Questions about a nanobody for an actinomycete sigma-70 region 4 domain-containing protein

Target sequence: MKEYTVTATRVHGLWELDVPGVGVTQSTTAGGAEEMVRDYLDCLGVAEADTAPIAIVWHIAPEIDARIIEAREDAAKAAELQAQASRINRETVVLLKERGMTGRDIAAVLGISEQRVSQLSKAA

Starting nanobody sequence: QVQLQESGGGLVQAGGSLRLSCAASGRTDSIKSMGWFRKAPGKEREFVAAISYILDRIYYADSVKGRFAFSRDNAKNTVYLQMNSLKPEDTAVYYCVALRGNALVPRTPKLYAYWGQGTQVTVSS

Co-folded model of the target and the binder:
């Protein structure tokens, strides 16, 4: 199973797509880049062209690239922390129900909606 | 419908230089990239260098970066490969190639539609 890390560079209003070990293609839009890489791999007869993991690394300018990376990393950390809080809340709902607490009181204690308490009880 | 004619090969001592030329004729208006591959005895055809006319960028194999310089003369539909600091491992038949499609610079021979007859480069040590 081969993974492709494609370097996308903005060149003359287009995106240069450098596919390691395979070659260079292009896309007129950033959004179309993955499809262009898959089509390129397919045209070259690469096995698993339609299923291989493709990661695109964007290069615009060093200071802009750094800002994009920072924001993406922060968003990923926030998503991880949110998932962790949801796991903790789910476990806590179970523990409070075992103590005989109502969903209404659980929602108030945890600072979440009664609907959310109900969702967490069913997912547990 | 596109014909490619290489010239400039020959015998040279290690450390020497050669300049390869490739003239394109026929229906050249649709060519999207041109470049060079080489074939040494007992080896597969190897990508050397190419230009994408769409991106206006030149690409080199790692083994030749800093030693070979690709250039073009659009008025004559001709590309050149200046080969400096030649090594015995550069010995090969060098082929001019051209491609018409959106597959701009493949590193393998499959998508190049047009091939020259080849010119021999021999580097003695």
């Amino acid at each position: 199973m081969k993974e492709y890390t494609v370097t996308a560079t903005r060149v003359h209003g287009l995106w240069e797509l450098d596919v390691p070990g395979v070659g260079v293609t292009q896309s007129t839009t950033a959004g179309g880049a993955e499809e262009m890489v898959r089509d390129y791999l397919d045209c070259l007869g690469v096995a698993e062209a339609d299923t291989a993991p493709i990661a695109i690394v964007w290069h615009i300018a060093p200071e802009i690239d750094a800002r994009i990376i920072e924001a993406r990393e922060d968003a990923a950390k926030a998503a991880e922390l949110q998932a962790q809080a949801s796991r903790i809340n789910r476990e806590t709902v179970v523990l409070l129900k075992e103590r005989g607490m109502t969903g209404r009181d659980i929602a108030a204690v945890l600072g979440i909606s009664e609907q959310r308490v109900s969702q967490l009880s069913k997912a547990a | 419908q596109v014909q490619l004619q290489e010239s400039g090969g020959g015998l040279v001592q290690a450390g020497g230089s050669l300049r390869l030329s490739c003239a394109a004729s026929g229906r050249t208006d649709s060519i999207k990239s041109m470049g060079w591959f080489r074939k040494a005895p007992g080896k597969e055809r190897e990508f050397v260098a190419a230009i994408s006319y769409i991106l206006d960028r030149i690409y080199y194999a790692d083994s030749v970066k800093g030693r070979f310089a690709f250039s073009r003369d659009n008025a004559k539909n001709t590309v050149y490969l200046q080969m400096n600091s030649l090594k015995p491992e550069d010995t090969a038949v060098y082929y001019c190639v051209a491609l018409r499609g959106n597959a701009l610079v493949p590193r393998t021979p499959k998508l190049y539609a047009y091939w020259g007859q080849g010119t021999q480069v021999t580097v003695s040590s």

The target is an RNA polymerase sigma-70 region 4 domain-containing protein from Actinomycetes. The site spans strand residues Val11, Leu14, Glu16, Asp18 and Val22 to Gln26, helix residues Asp39, Tyr40, Cys43 and Leu44, and nearby loops. The nanobody, numbered sequentially rather than by an antibody scheme, reaches it through CDR2 and CDR3.

All structures and binding outcomes here come from computation, not measurement. Mutations are always in the binder, and each variant is compared with the parent, the best design so far.

Is Y59I/L104D/P106Y bad news for binding? Yes, the prediction is far worse, with no reliable bound structure. In the parent, CDR2's Tyr59 hydrogen-bonds to target Glu16 and rests against Val24. In CDR3, Leu104 pairs its backbone with target Val24 and lies against Thr25 and Gln26, while Pro106 only grazes the site. Losing a hydroxyl, adding a charge or freeing the proline's backbone could each be responsible.

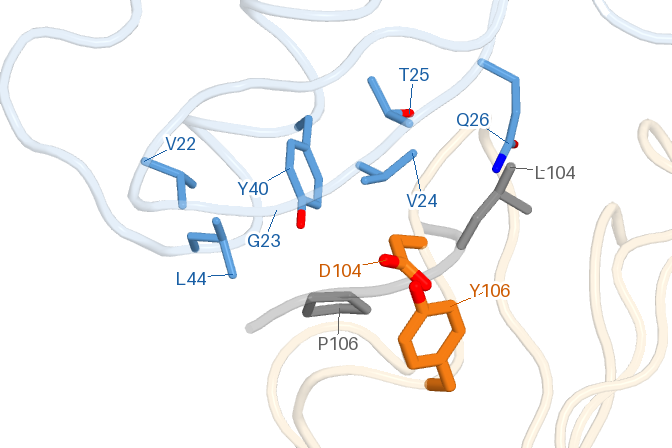
L104D and P106Y near target Val22 to Gln26, Tyr40 and Leu44, with old side chains gray, new ones orange and target residues blue. Only one of the repeated predictions is pictured each time, with dashes for its possible hydrogen bonds; the discussion ignores those that don't recur across predictions.

Is V105G/P106K/L111I an upgrade? No, it is a large predicted downgrade, and its placement is uncertain. The parent's Val105 makes backbone hydrogen bonds to target Val24 and Tyr40, and Leu111 covers target Cys43 and Leu44. Adding glycine and removing proline may leave CDR3 too flexible, though no mutation is isolated.

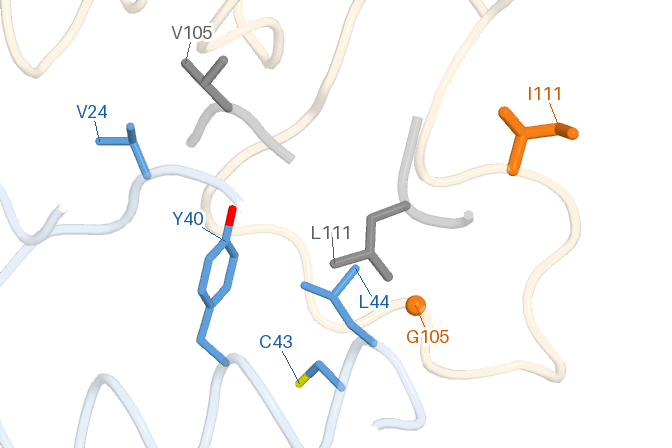
L111I and V105G, laid onto the parent's pose, with target Val24, Tyr40, Cys43 and Leu44.

How does L55T bind compared with the parent? Much more weakly, according to the prediction. Leu55 in CDR2 nestles against target Val11, Leu14 and Glu16. Threonine is shorter and more polar, so it probably cannot cover this largely hydrophobic patch, although the variant has no dependable pose to inspect.

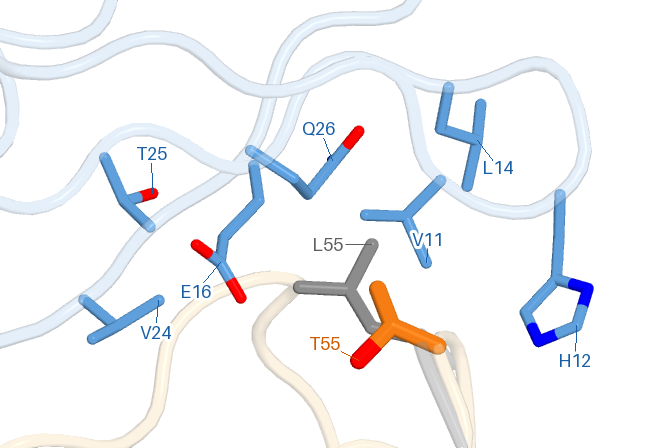
L55T, laid onto the parent's pose, with target Val11, Leu14, Glu16 and neighbors.

For someone considering an order, does K110W bind better or worse? It is predicted to bind far worse, without settling into a convincing complex. Lys110 in CDR3 leans on target Leu44, presumably through its flexible carbon chain. A rigid tryptophan may not fit there, or the lysine's charge may matter.

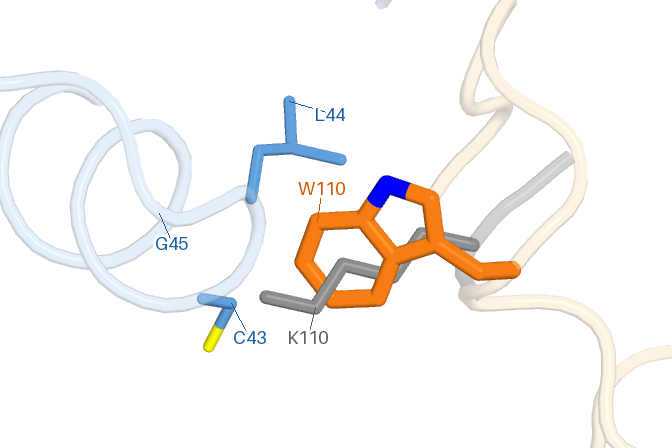
K110W beside target Cys43, Leu44 and Gly45.

A quick check on R57G: gain, loss or wash? A predicted loss. Arg57 in CDR2 forms a salt bridge with target Glu16 and lies against Val11. Glycine has no side chain for either job, a likely explanation, though the model cannot place this variant with confidence.

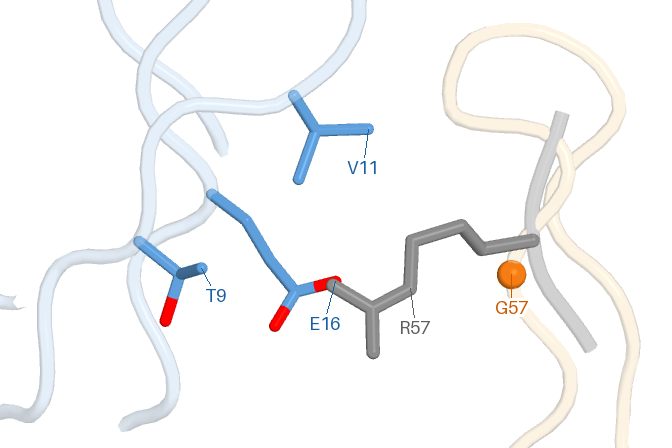
R57G with target Thr9, Val11 and Glu16.

Would K32Y/L104V/R107Y lose its grip? No, its grip is expected to tighten, and it becomes the parent. Position 32 in CDR1 makes no steady contact before or after. Val104 lies against target Thr25 and Tyr40, giving up leucine's backbone bond to Val24. Tyr107 keeps arginine's backbone pairing with target Val22, extends its coverage from Val22 and Gly23 to Gly21 and Val24, and hydrogen-bonds to Asp18.

Elsewhere, the binder's Leu55 and the backbone of Ala103 now reach target Gln26. A flat ring plausibly suits the exposed surface around the target's glycines, but the credit belongs to the mutations as a group.

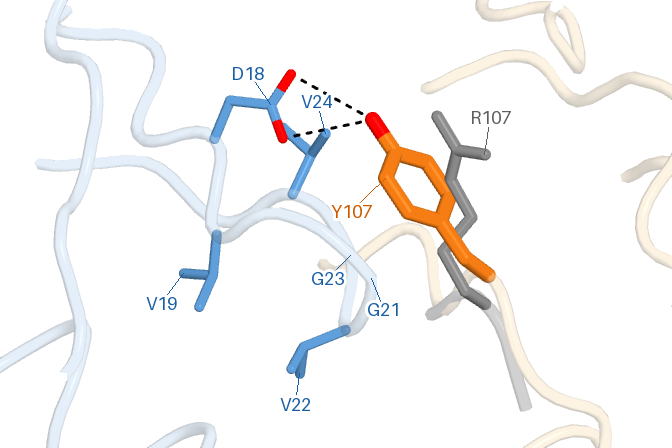
R107Y with target Asp18, Val19 and Gly21 to Val24.

Does D56P/R57S/P106I spell bad news? Yes, computed binding falls sharply and no trustworthy pose emerges. The parent's Asp56 only brushes target His12, and Pro106 is similarly peripheral, but Arg57 holds the salt bridge to Glu16. Its loss fits the R57G result, while adding one proline and removing another could also reshape both loops.

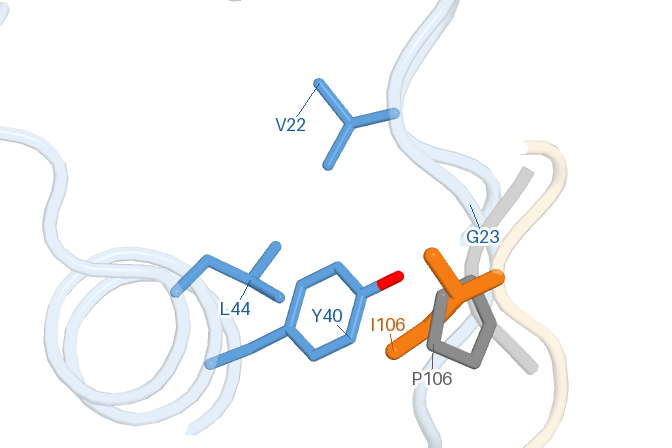
P106I with target Val22, Gly23, Tyr40 and Leu44.

Does Y59N count as an upgrade? No, the model makes it a steep downgrade and finds no clear binding position. Asparagine can form hydrogen bonds, but it probably lacks the reach and surface that let Tyr59 bond to target Glu16 while touching Val24.

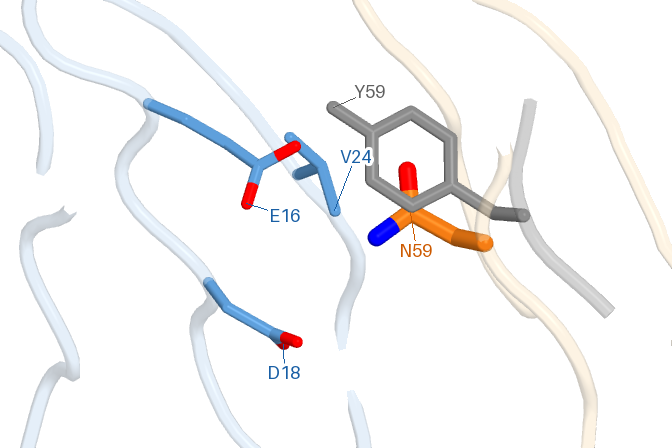
Y59N with target Glu16, Asp18 and Val24.

How does L111R compare with the parent? It is predicted to bind more weakly. Leu111 in this parent touches Tyr40, Cys43 and Leu44 on the target helix. Arginine keeps Cys43 and Leu44 but loses Tyr40, and its charge seems a poor match for this nonpolar surface.

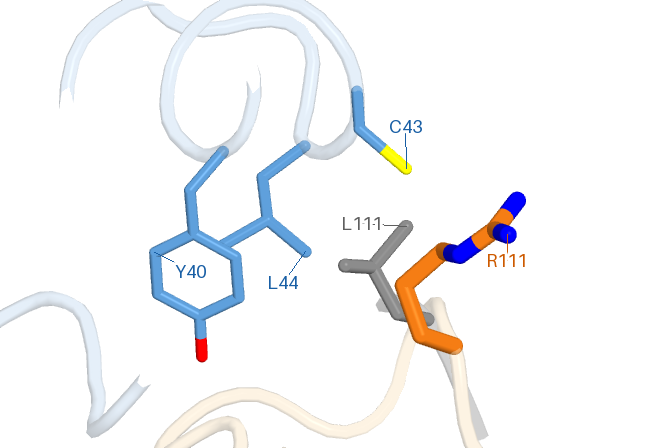
L111R with target Tyr40, Cys43 and Leu44.

If A103K were ordered, should it bind better or worse? Better, by prediction, and the mutation is carried forward. Ala103 in CDR3 has a backbone hydrogen bond to target Gln26, whereas Lys103 hardly touches that residue. These contacts do not explain the gain, though a positive charge may suit a site with several acidic residues.

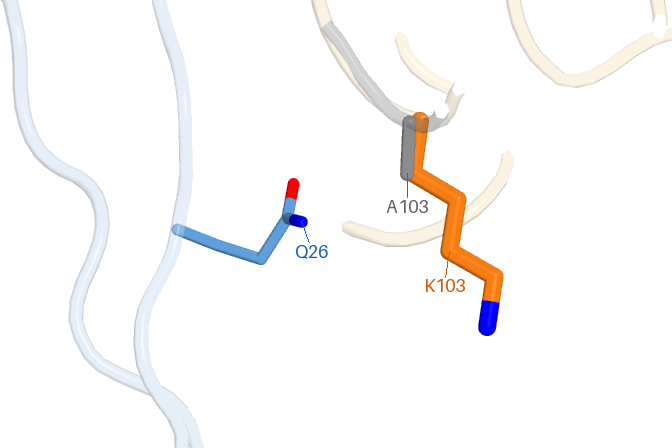
A103K beside target Gln26.

Is Y59R/P106M/Y107W a gain, a loss or a wash? A large computed loss, with no credible pose. It replaces the tyrosine bonded to target Glu16, the lightly touching proline, and the tyrosine spread over target Asp18 and Gly21 to Val24. Given Y59N, position 59 is a suspect, but the verdict on tryptophan alone remains open.

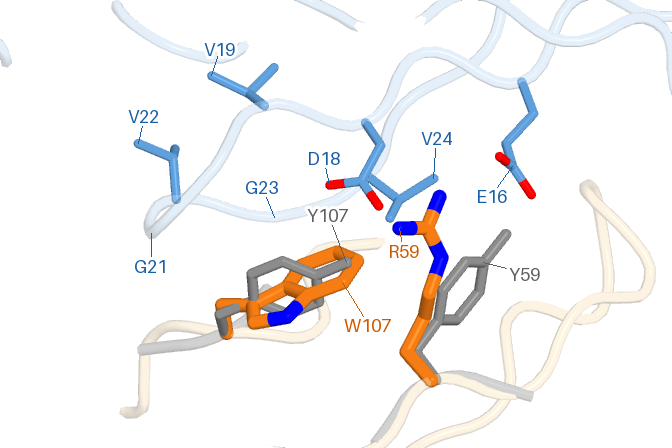
Y107W and Y59R, laid onto the parent's pose, with target Glu16, Asp18, Val19 and Gly21 to Val24.

Would Y107F loosen the grip? No, the modelled grip stays about the same, and the parent keeps its tyrosine. Phenylalanine loses the hydrogen bond and contact with target Asp18, yet still covers Gly21 to Val24 and pairs with the Val22 backbone. The hydroxyl therefore appears dispensable.

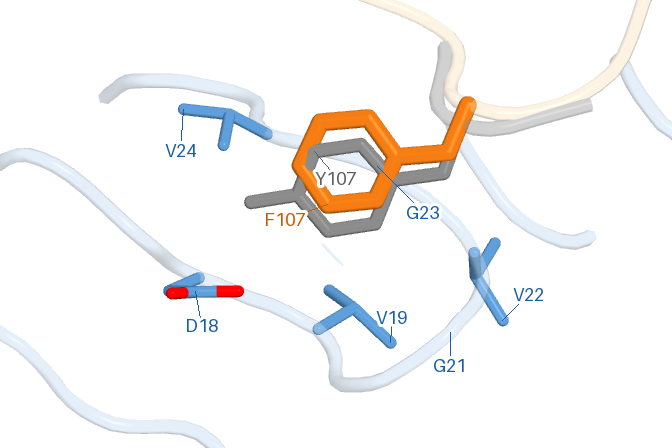
Y107F with target Asp18, Val19 and Gly21 to Val24.

Is L55R bad news for the binder? Yes, predicted binding drops a long way, and the pose becomes uncertain. The parent's Leu55 contacts target Val11, Leu14, Glu16 and Gln26. Arginine might seem a partner for Glu16, but together with L55T this result suggests that the patch needs a hydrophobic side chain.

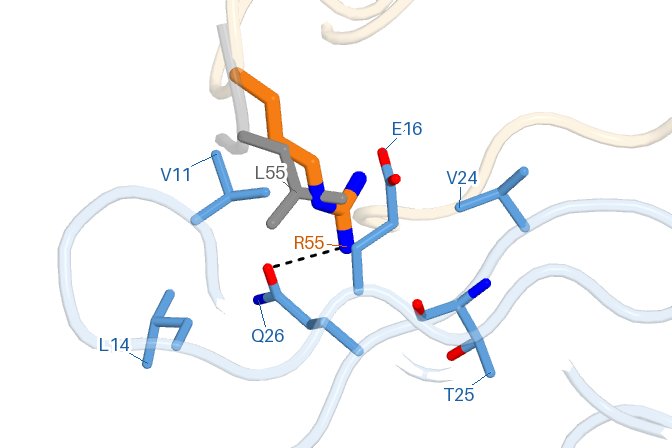
L55R with target Val11, Leu14, Glu16 and Val24 to Gln26.

Would V104G be an upgrade? Yes, a predicted upgrade, and it becomes the parent. Valine rests on target Thr25 and Tyr40, while glycine only skims Val24 to Gln26. Meanwhile, the binder's Ile54 gains contact with Gln26, and the backbone of Asn102 hydrogen-bonds to it. Removing the side chain may let the neighboring residues settle closer.

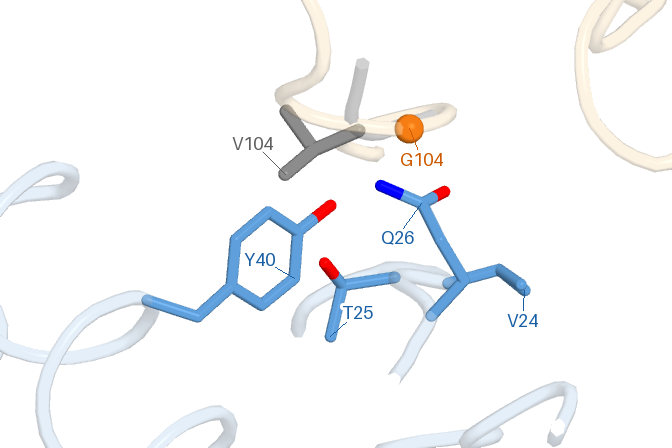
V104G with target Val24, Thr25, Gln26 and Tyr40.

How does D56L bind relative to the parent? About equally well in the prediction, so Asp56 stays. Leucine rests against target His12, which aspartate scarcely reaches, but that added contact brings no evident benefit.

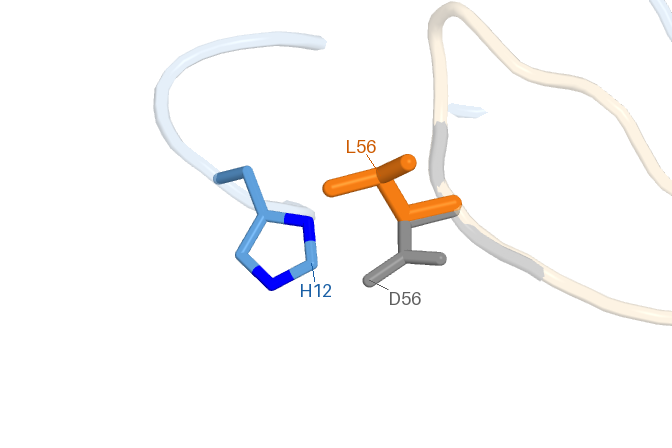
D56L beside target His12.

The best design overall carries K32Y/A103K/V104G/R107Y and is predicted to bind far better than the start, with moderate confidence in its interface. In its final model, Lys103 forms a salt bridge with target Asp39, a possible reason for that mutation's benefit. Pro106 touches target Leu44, and Tyr107 no longer shows the Asp18 hydrogen bond.

Final sequence: QVQLQESGGGLVQAGGSLRLSCAASGRTDSIYSMGWFRKAPGKEREFVAAISYILDRIYYADSVKGRFAFSRDNAKNTVYLQMNSLKPEDTAVYYCVALRGNKGVPYTPKLYAYWGQGTQVTVSS

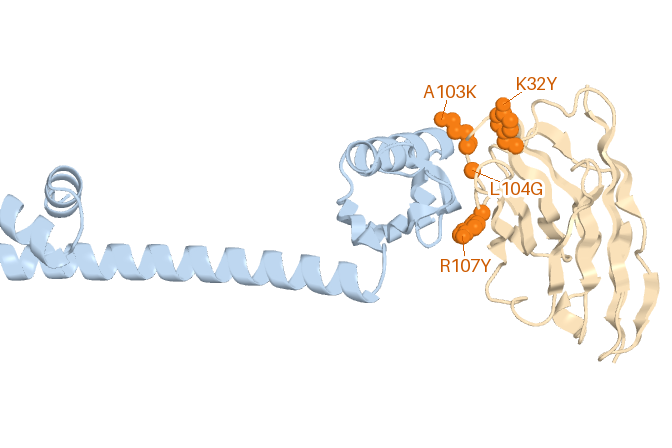
The final complex, with the target pale blue, the binder pale orange and side chains that differ from the start as orange spheres.

What does this target want from a binder? In CDR2, the predictions favor hydrophobic Leu55 against target Val11 and Leu14, with Arg57 and Tyr59 engaging target Glu16. In CDR3, they favor lysine at 103 near target Asp39, glycine at 104, and either tyrosine or phenylalanine at 107. The backbones of binder residues 105 and 107 pair with target Val24 and Val22, while Lys110 and Leu111 cover the helix around Leu44.

The predictions argue against threonine or arginine at 55, stripping back the side chains at 57 or 59, tryptophan at 110 and arginine at 111. Keeping Pro106 is prudent, since every variant replacing it fares far worse in the model, though always alongside other mutations.